Fitting a minibinder to a Rikenellaceae thioredoxin

The binder covers a patch of Rikenellaceae thioredoxin where a tryptophan lies beside a stretch of nonpolar side chains and loop backbone, with charged residues at the rim. All structures and binding outcomes here are computed, and none comes from measurement.

Target sequence: MTMTDFDKIIWRDALTFVDFFATWCGPCRMMMPAIDKFRERMNGRVDVYKADIDDPSMREIIRRYNIMSVPTLMFFCRGEVLWRESGRVGYEHLINVLNELEKREQVMQP

Starting binder, 63 residues: NEEREELFNDQKEAIEHLARRGADPEEVKSLMLELERAYEEGGSAEEFEKIKQRIFRVILENQ

Modelled complex:
């Protein structure tokens, strides 16, 4: 994923979820089933992407968002960071976050 | 306990990745010693977080 591609996905008028991960990261691997389930169940409500921090094209993104550990999880909409959390999370936690963000975005939309 | 052992093993894997990429052996050794001390001396969650962030930063510097 290039910096140009990353900007395109986070600037959309839709909720975008990004999982910053690495292949050497045990917690990242343990979280994969929850992320896969989230993507499948939330198809059409949120776009889910995975960003490998070892990809050289990710260097500027890592610096821009001050990614200091993996996994790091973020929700974006219209270029803004709506939520971020570091460390492993479960499917139910992601659903709760998504539900709260959807309520907030509906109220804040012009 | 089990959480502490898991945290240790996760960071050990990160340091081993750094070593396989050819990072400075003295730096790898220093990171491993720091991790081992935190684990053996009953380091707090905050101490583990600081070591984790240092290891991550070194990995990024060696990309």
């Amino acid at each position: 994923m290039t910096m140009t591609d990353f900007d395109k996905i986070i600037w959309r008028d839709a909720l975008t979820f990004v999982d910053f991960f690495a292949t050497w990261c045990g917690p990242c691997r343990m979280m994969m089933p929850a992320i896969d389930k989230f993507r499948e169940r939330m198809n059409g409500r949120v776009d889910v992407y995975k960003a490998d921090i070892d990809d050289p094209s990710m260097r500027e993104i890592i610096r821009r968002y001050n990614i200091m550990s993996v996994p790091t999880l973020m929700f974006f909409c219209r270029g803004e960071v709506l939520w971020r959390e570091s460390g492993r999370v479960g499917y139910e936690h992601l659903i709760n976050v998504l539900n709260e963000l959807e309520k907030r975005e509906q109220v804040m939309q012009p | 306990n089990e959480e502490r052992e898991e945290l240790f093993n996760d960071q050990k894997e990160a340091i081993e990745h750094l070593a396989r990429r050819g990072a400075d052996p003295e730096e790898v050794k220093s990171l491993m010693l720091e991790l081992e001390r935190a684990y053996e001396e009953g380091g707090s969650a905050e101490e583990f977080e600081k070591i984790k962030q240092r290891i991550f930063r070194v990995i990024l510097e060696n990309q």

Residues belong to the binder unless marked as the target's. On helix 1, Glu13, Ala14 and His17 meet target Trp24, while Asp10 rests on target Pro27. Helix 3 brings Phe56, Ile59 and Leu60 to the nonpolar stretch. Each mutant is made from the best design so far, called the template, and compared with it.

1. What does Asp10Arg/Pro25Lys/Gln53Asn do to the starting design? Prediction: It comes out far behind, with no reliable placement on the target. Arginine reverses the charge and adds bulk beside target Pro27, near positively charged target Arg29. That may be the problem, although the other mutations could contribute: Gln53 grazes target Met68, and Pro25 lies off the interface in helix 2.

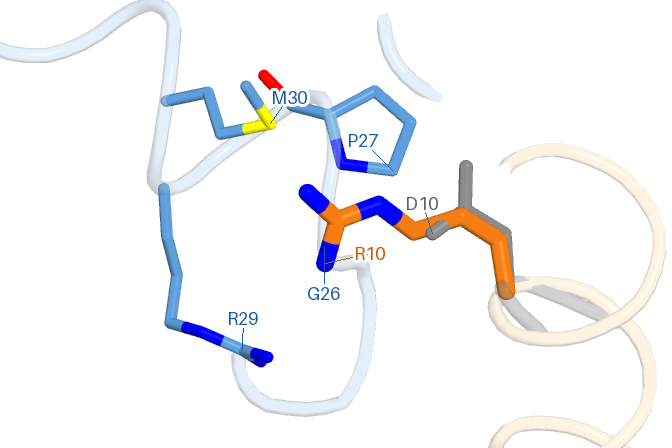
Asp10Arg is overlaid on the template's pose, with the old side chain gray, the new one orange, and target residues including Pro27 and Arg29 blue. Each close-up shows one of several predicted models, with close polar atoms joined by dashes; the text goes by what most predictions agree on, which may be fewer bonds.

2. How does Glu13Asp/His17Glu/Arg21Gln fare? Prediction: Affinity is expected to fall sharply. In the template, Glu13 and Arg21 form salt bridges with target Arg29 and Asp54 respectively, and His17 hydrogen-bonds to target Trp24. The mutant cannot be docked with confidence, perhaps because aspartate has less reach and Glu17 brings negative charge near target Asp54.

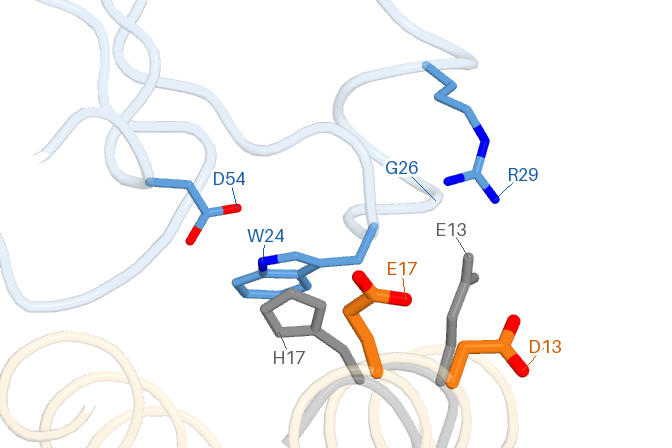
Glu13Asp/His17Glu is shown with target Trp24, Arg29 and Asp54.

3. What follows from Glu6Val/Phe56Tyr? Prediction: The pair is predicted to destabilize the complex greatly, leaving its arrangement uncertain. Glu6 only brushes target Met30, whereas Phe56 nestles among target Trp24, Ile53, Ile67, Met68, Ser69 and Val70. Tyrosine's extra hydroxyl may find neither room nor a partner in this largely nonpolar pocket.

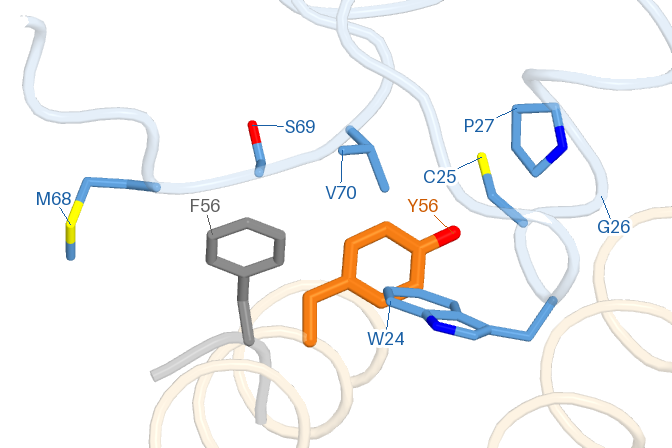
Phe56Tyr appears with target Trp24, Pro27, Met68 and Val70.

4. Does Ala14Met/Ile59Thr/Leu60Thr help or hurt? Prediction: It falls well behind the template, and no dependable binding geometry emerges. Ala14 and Ile59 lie against target Trp24, and Leu60 against target Ile62. Methionine could crowd the tryptophan, while the smaller, more polar threonines probably give up hydrophobic contact.

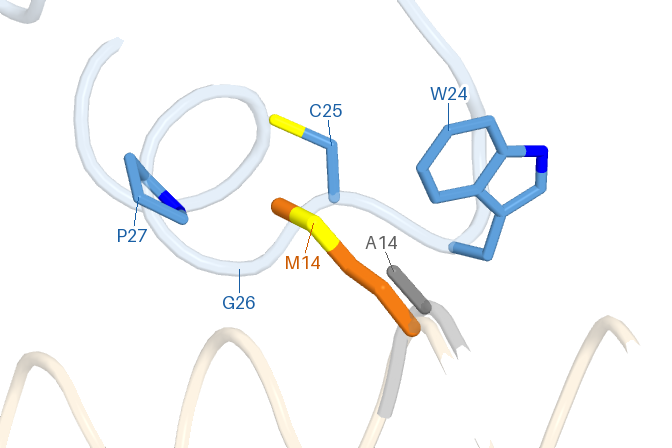
Ala14Met is drawn beside target Trp24, Cys25, Gly26 and Pro27.

5. What about Arg21Glu/Phe56Tyr/Ile59Ala? Prediction: This mutant is expected to reduce affinity greatly, and its position on the target is unresolved. Glutamate replaces the positive partner of target Asp54, and alanine offers target Trp24 less surface than isoleucine. Tyr56 again accompanies a large loss, though it is never tried alone.

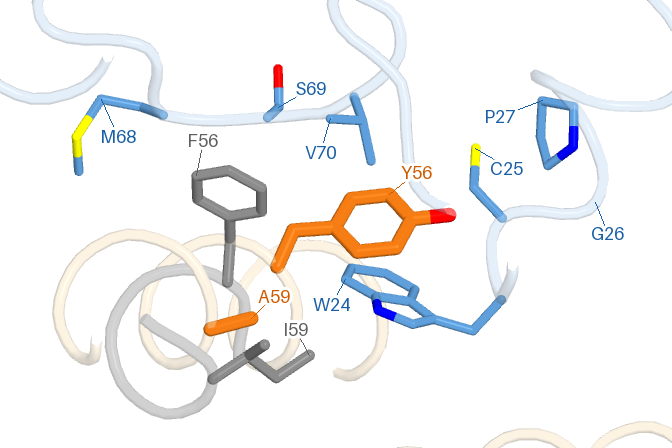
Phe56Tyr/Ile59Ala is shown with target Trp24, Met68, Ser69 and Val70.

6. Where does His17Tyr/Ser30Ala/Gly43Ala land? Prediction: It comes out ahead and becomes the template. Tyr17 still leans on target Trp24, but hydrogen-bonds to target Asp54 instead of the tryptophan. Arg21 loses its salt bridge to that aspartate, and Lys52 gains contact with target Ser69. Tyrosine's longer reach plausibly helps, but the alanines in helix 2 and a loop, both off the interface, might steady the fold.

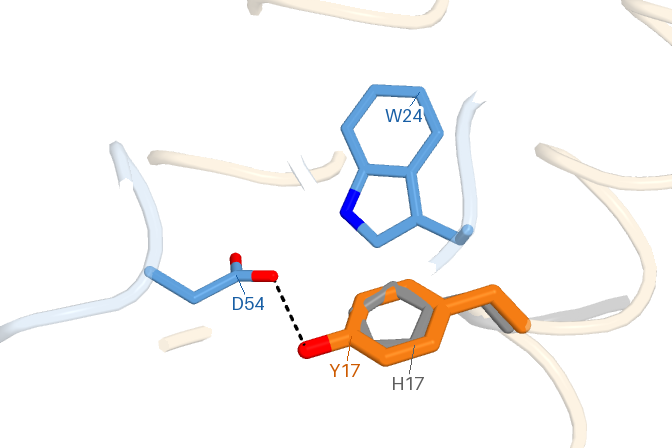
His17Tyr appears with target Trp24 and Asp54.

7. What happens with Ala14Phe/Tyr17Asn/Gln63His? Prediction: The modelled complex is strongly destabilized. Phe14 reaches beyond target Trp24 to target Cys25, Pro27 and Val70, but Phe56 loses the tryptophan and Lys52 leaves target Ser69. Asn17 touches the tryptophan without bonding to target Asp54. At the binder's tail, His63 merely rests on that aspartate, whereas Gln63 hydrogen-bonds to it and to target Arg59. The added packing apparently cannot repay these losses.

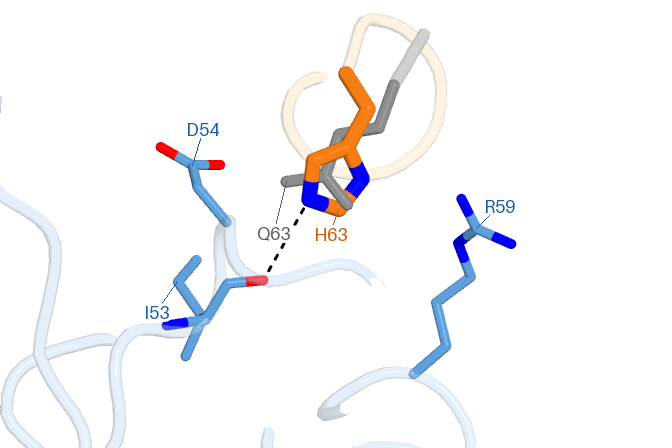
Gln63His is drawn with target Ile53, Asp54 and Arg59.

8. How does Gln53Tyr/Phe56Ser compare? Prediction: It trails by a wide margin and finds no trustworthy docking position. Gln53 lies against target Met68 in this template, one helical turn from Phe56. Small, polar serine would leave the phenylalanine's pocket mostly empty, which makes it the likelier cause.

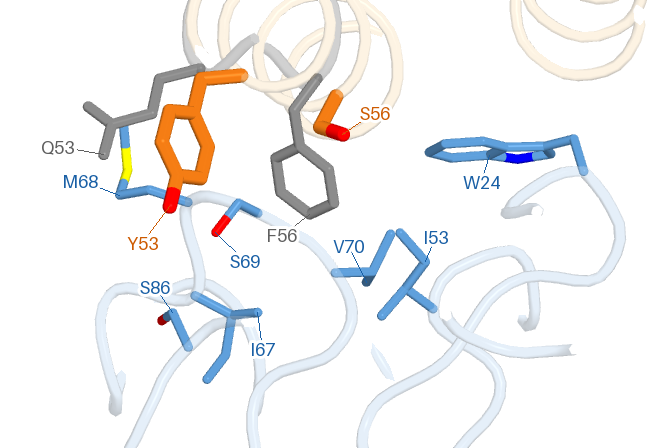
Gln53Tyr/Phe56Ser is shown with target Trp24, Ile53, Met68 and Val70.

9. What is the effect of Glu5Arg/Ala19Glu/Arg21Lys? Prediction: It is expected to enhance affinity, and all three mutations are carried forward. None of these helix 1 positions holds a consistent target contact before or after, so the contacts do not explain the gain.

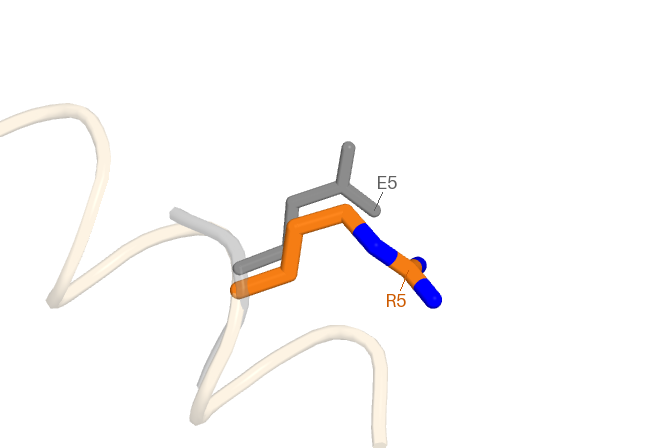
Glu5Arg is shown with no target residue near enough to draw.

10. Does Glu13Met/Leu60Lys help or hurt? Prediction: A large drop in affinity is expected. Met13 only skims target Trp24 and Arg29, giving up glutamate's packing and salt bridge. Lys60 leaves target Ile62, contacts target Ile53, hydrogen-bonds to its backbone and pairs with target Asp54. Meanwhile Gln63 loses its bond to that same backbone, and Lys52 and Gln53 lose target Ser69 and Met68. A new salt bridge need not make a better interface.

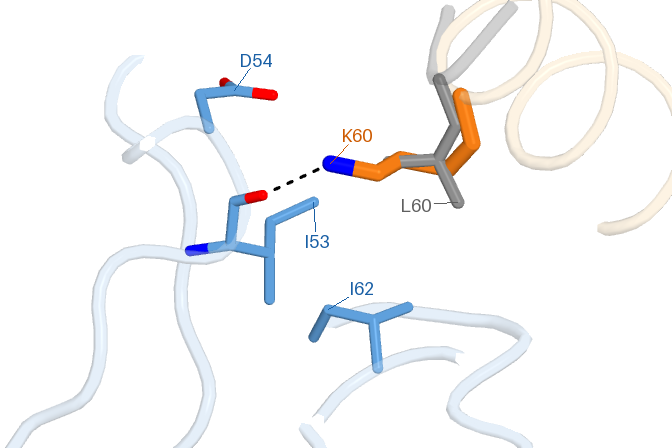
Leu60Lys appears with target Ile53, Asp54 and Ile62.

11. What follows from Gln11Glu/Gln53Tyr? Prediction: The pair is predicted to stabilize the complex and joins the template. Tyr53 covers target Met68 and Ser69, where glutamine meets only the methionine. Its broad ring probably supplies the gain, although Glu11, which has no regular target contact, may contribute. This also points to Phe56Ser as the problem in mutant 8.

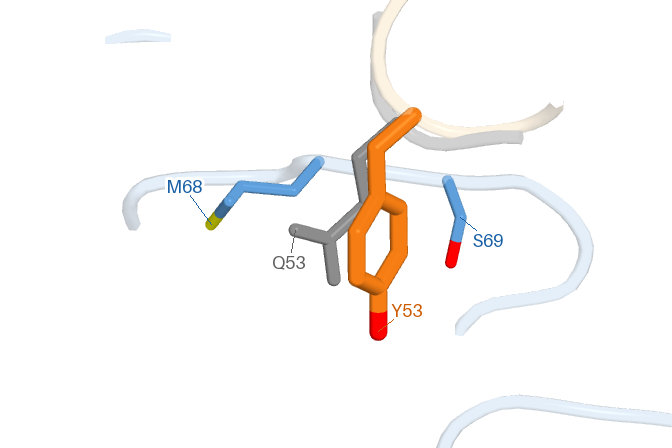
Gln53Tyr is drawn beside target Met68 and Ser69.

12. How does Glu13Gln/Phe56Val fare? Prediction: It comes out far behind, without a convincing bound arrangement. Neutral glutamine cannot keep the salt bridge to target Arg29. Valine is hydrophobic but probably too short to fill the space that Phe56 occupies between target Trp24 and Ile67. Either change could account for the loss.

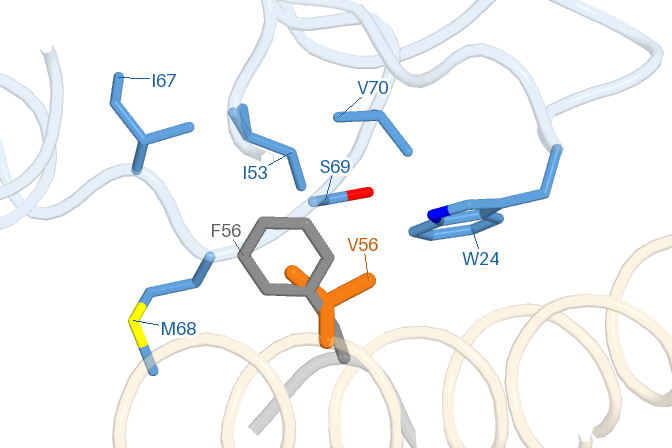
Phe56Val is shown with target Trp24, Ile53, Ile67 and Val70.

13. What does Glu13Tyr/Ala14Thr/Ile59Met do? Prediction: It is predicted to destabilize the complex severely, and the binder's placement becomes uncertain. All three original residues touch target Trp24. Tyrosine removes the charge facing target Arg29, while branched threonine and flexible methionine may fit the tryptophan less well.

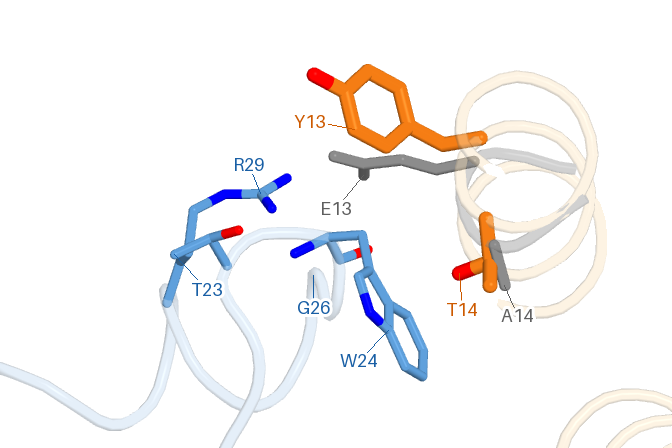
Glu13Tyr/Ala14Thr is overlaid on the template's pose near target Thr23, Trp24 and Arg29.

14. Where does Asp10Glu/Leu60Ala/Gln63Leu land? Prediction: It lands far behind the template, with no clear way of docking. Glutamate lengthens the side chain at target Pro27, and alanine shortens the one at target Ile62. Gln63 hydrogen-bonds to the backbone of target Ile53, which a leucine side chain cannot do. These effects cannot be separated here.

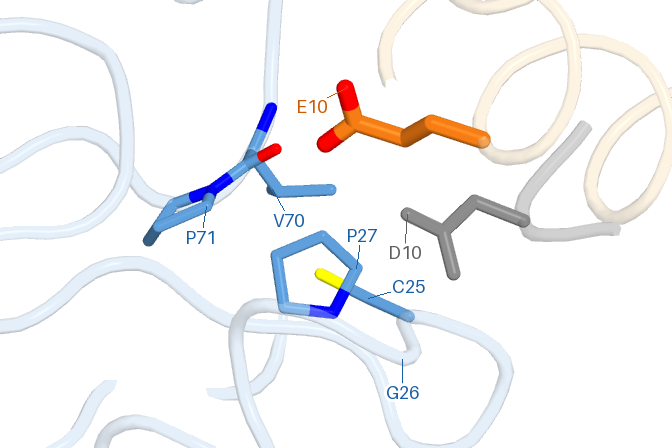
Asp10Glu appears with target Gly26, Pro27, Val70 and Pro71.

15. What about Asp10Val/Tyr53Val/Gln63Tyr? Prediction: Expected affinity is much reduced, and the model cannot place the binder securely. Valine is a relatively poor helix former, here introduced opposite both target Pro27 and target Met68. Losing the Tyr53 ring, or the Gln63 amide beside target Ile53, may add to the cost.

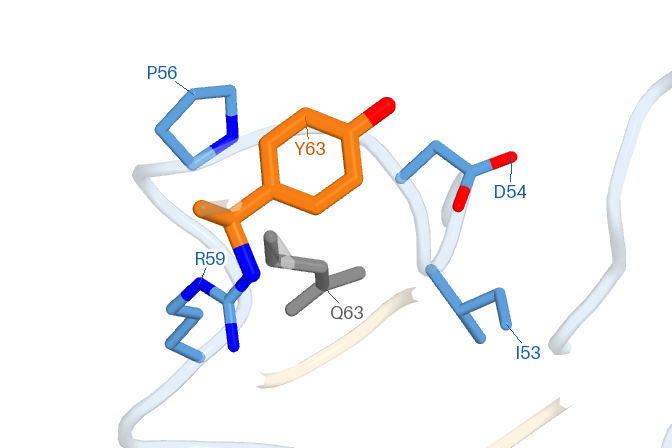
Gln63Tyr is drawn with target Ile53, Asp54, Pro56 and Arg59.

16. What happens with Tyr17Glu/Lys52Tyr? Prediction: The mutant falls far behind and has no well-defined bound position. Glutamate removes the ring against target Trp24 and may repel target Asp54, as suspected in mutant 2. The template's Lys52 now hydrogen-bonds to the backbone of target Val70, a link that rigid tyrosine may be unable to reproduce.

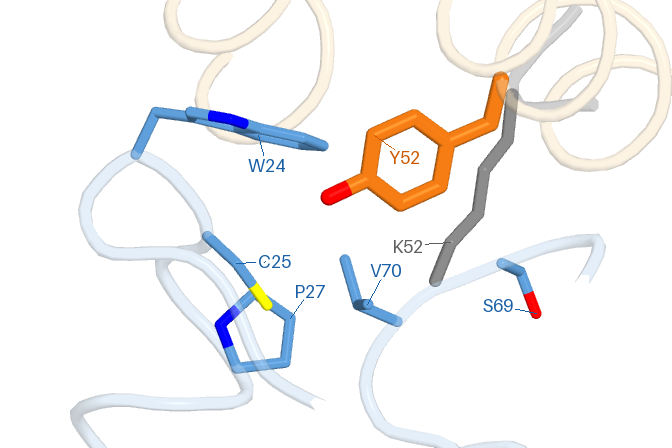
Lys52Tyr is overlaid on the template's pose near target Trp24, Pro27, Ser69 and Val70.

The best design overall is mutant 11, which comes out far ahead of the start in the prediction and has a confidently modelled interface. It carries Glu5Arg/Gln11Glu/His17Tyr/Ala19Glu/Arg21Lys/Ser30Ala/Gly43Ala/Gln53Tyr.

Final sequence: NEERRELFNDEKEAIEYLERKGADPEEVKALMLELERAYEEGASAEEFEKIKYRIFRVILENQ

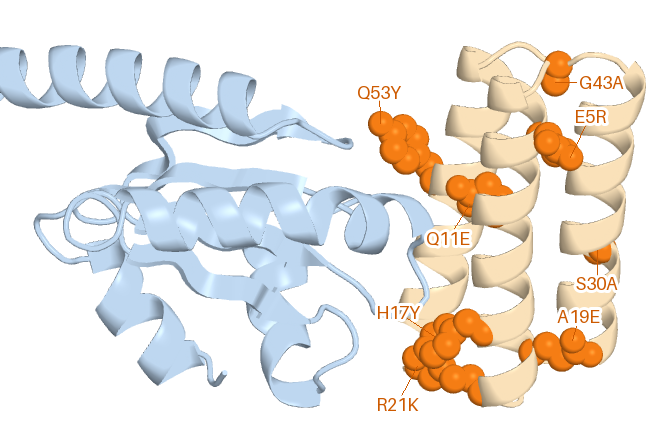
The whole final complex shows the target in pale blue and the binder in pale orange, with side chains changed from the start as orange spheres.

The predictions favor a binder that surrounds target Trp24 and fills the neighboring pocket with Phe56, supported by small Ala14 and hydrophobic Ile59 and Leu60. They favor tyrosines on either side: Tyr17 spanning target Trp24 and Asp54, and Tyr53 over target Met68 and Ser69. At the rim, they keep short Asp10 against target Pro27, acidic Glu13 paired with target Arg29, and the hydrogen-bond donors Lys52 and Gln63 at the backbone of target Val70 and Ile53.

Because every mutant combines mutations, the cautions about single positions are inferences. The predictions argue against shrinking Phe56 or giving it a hydroxyl, enlarging Ala14, placing an acid at position 17, making positions 59 and 60 smaller or polar, and surrendering the polar links of Glu13 and Gln63.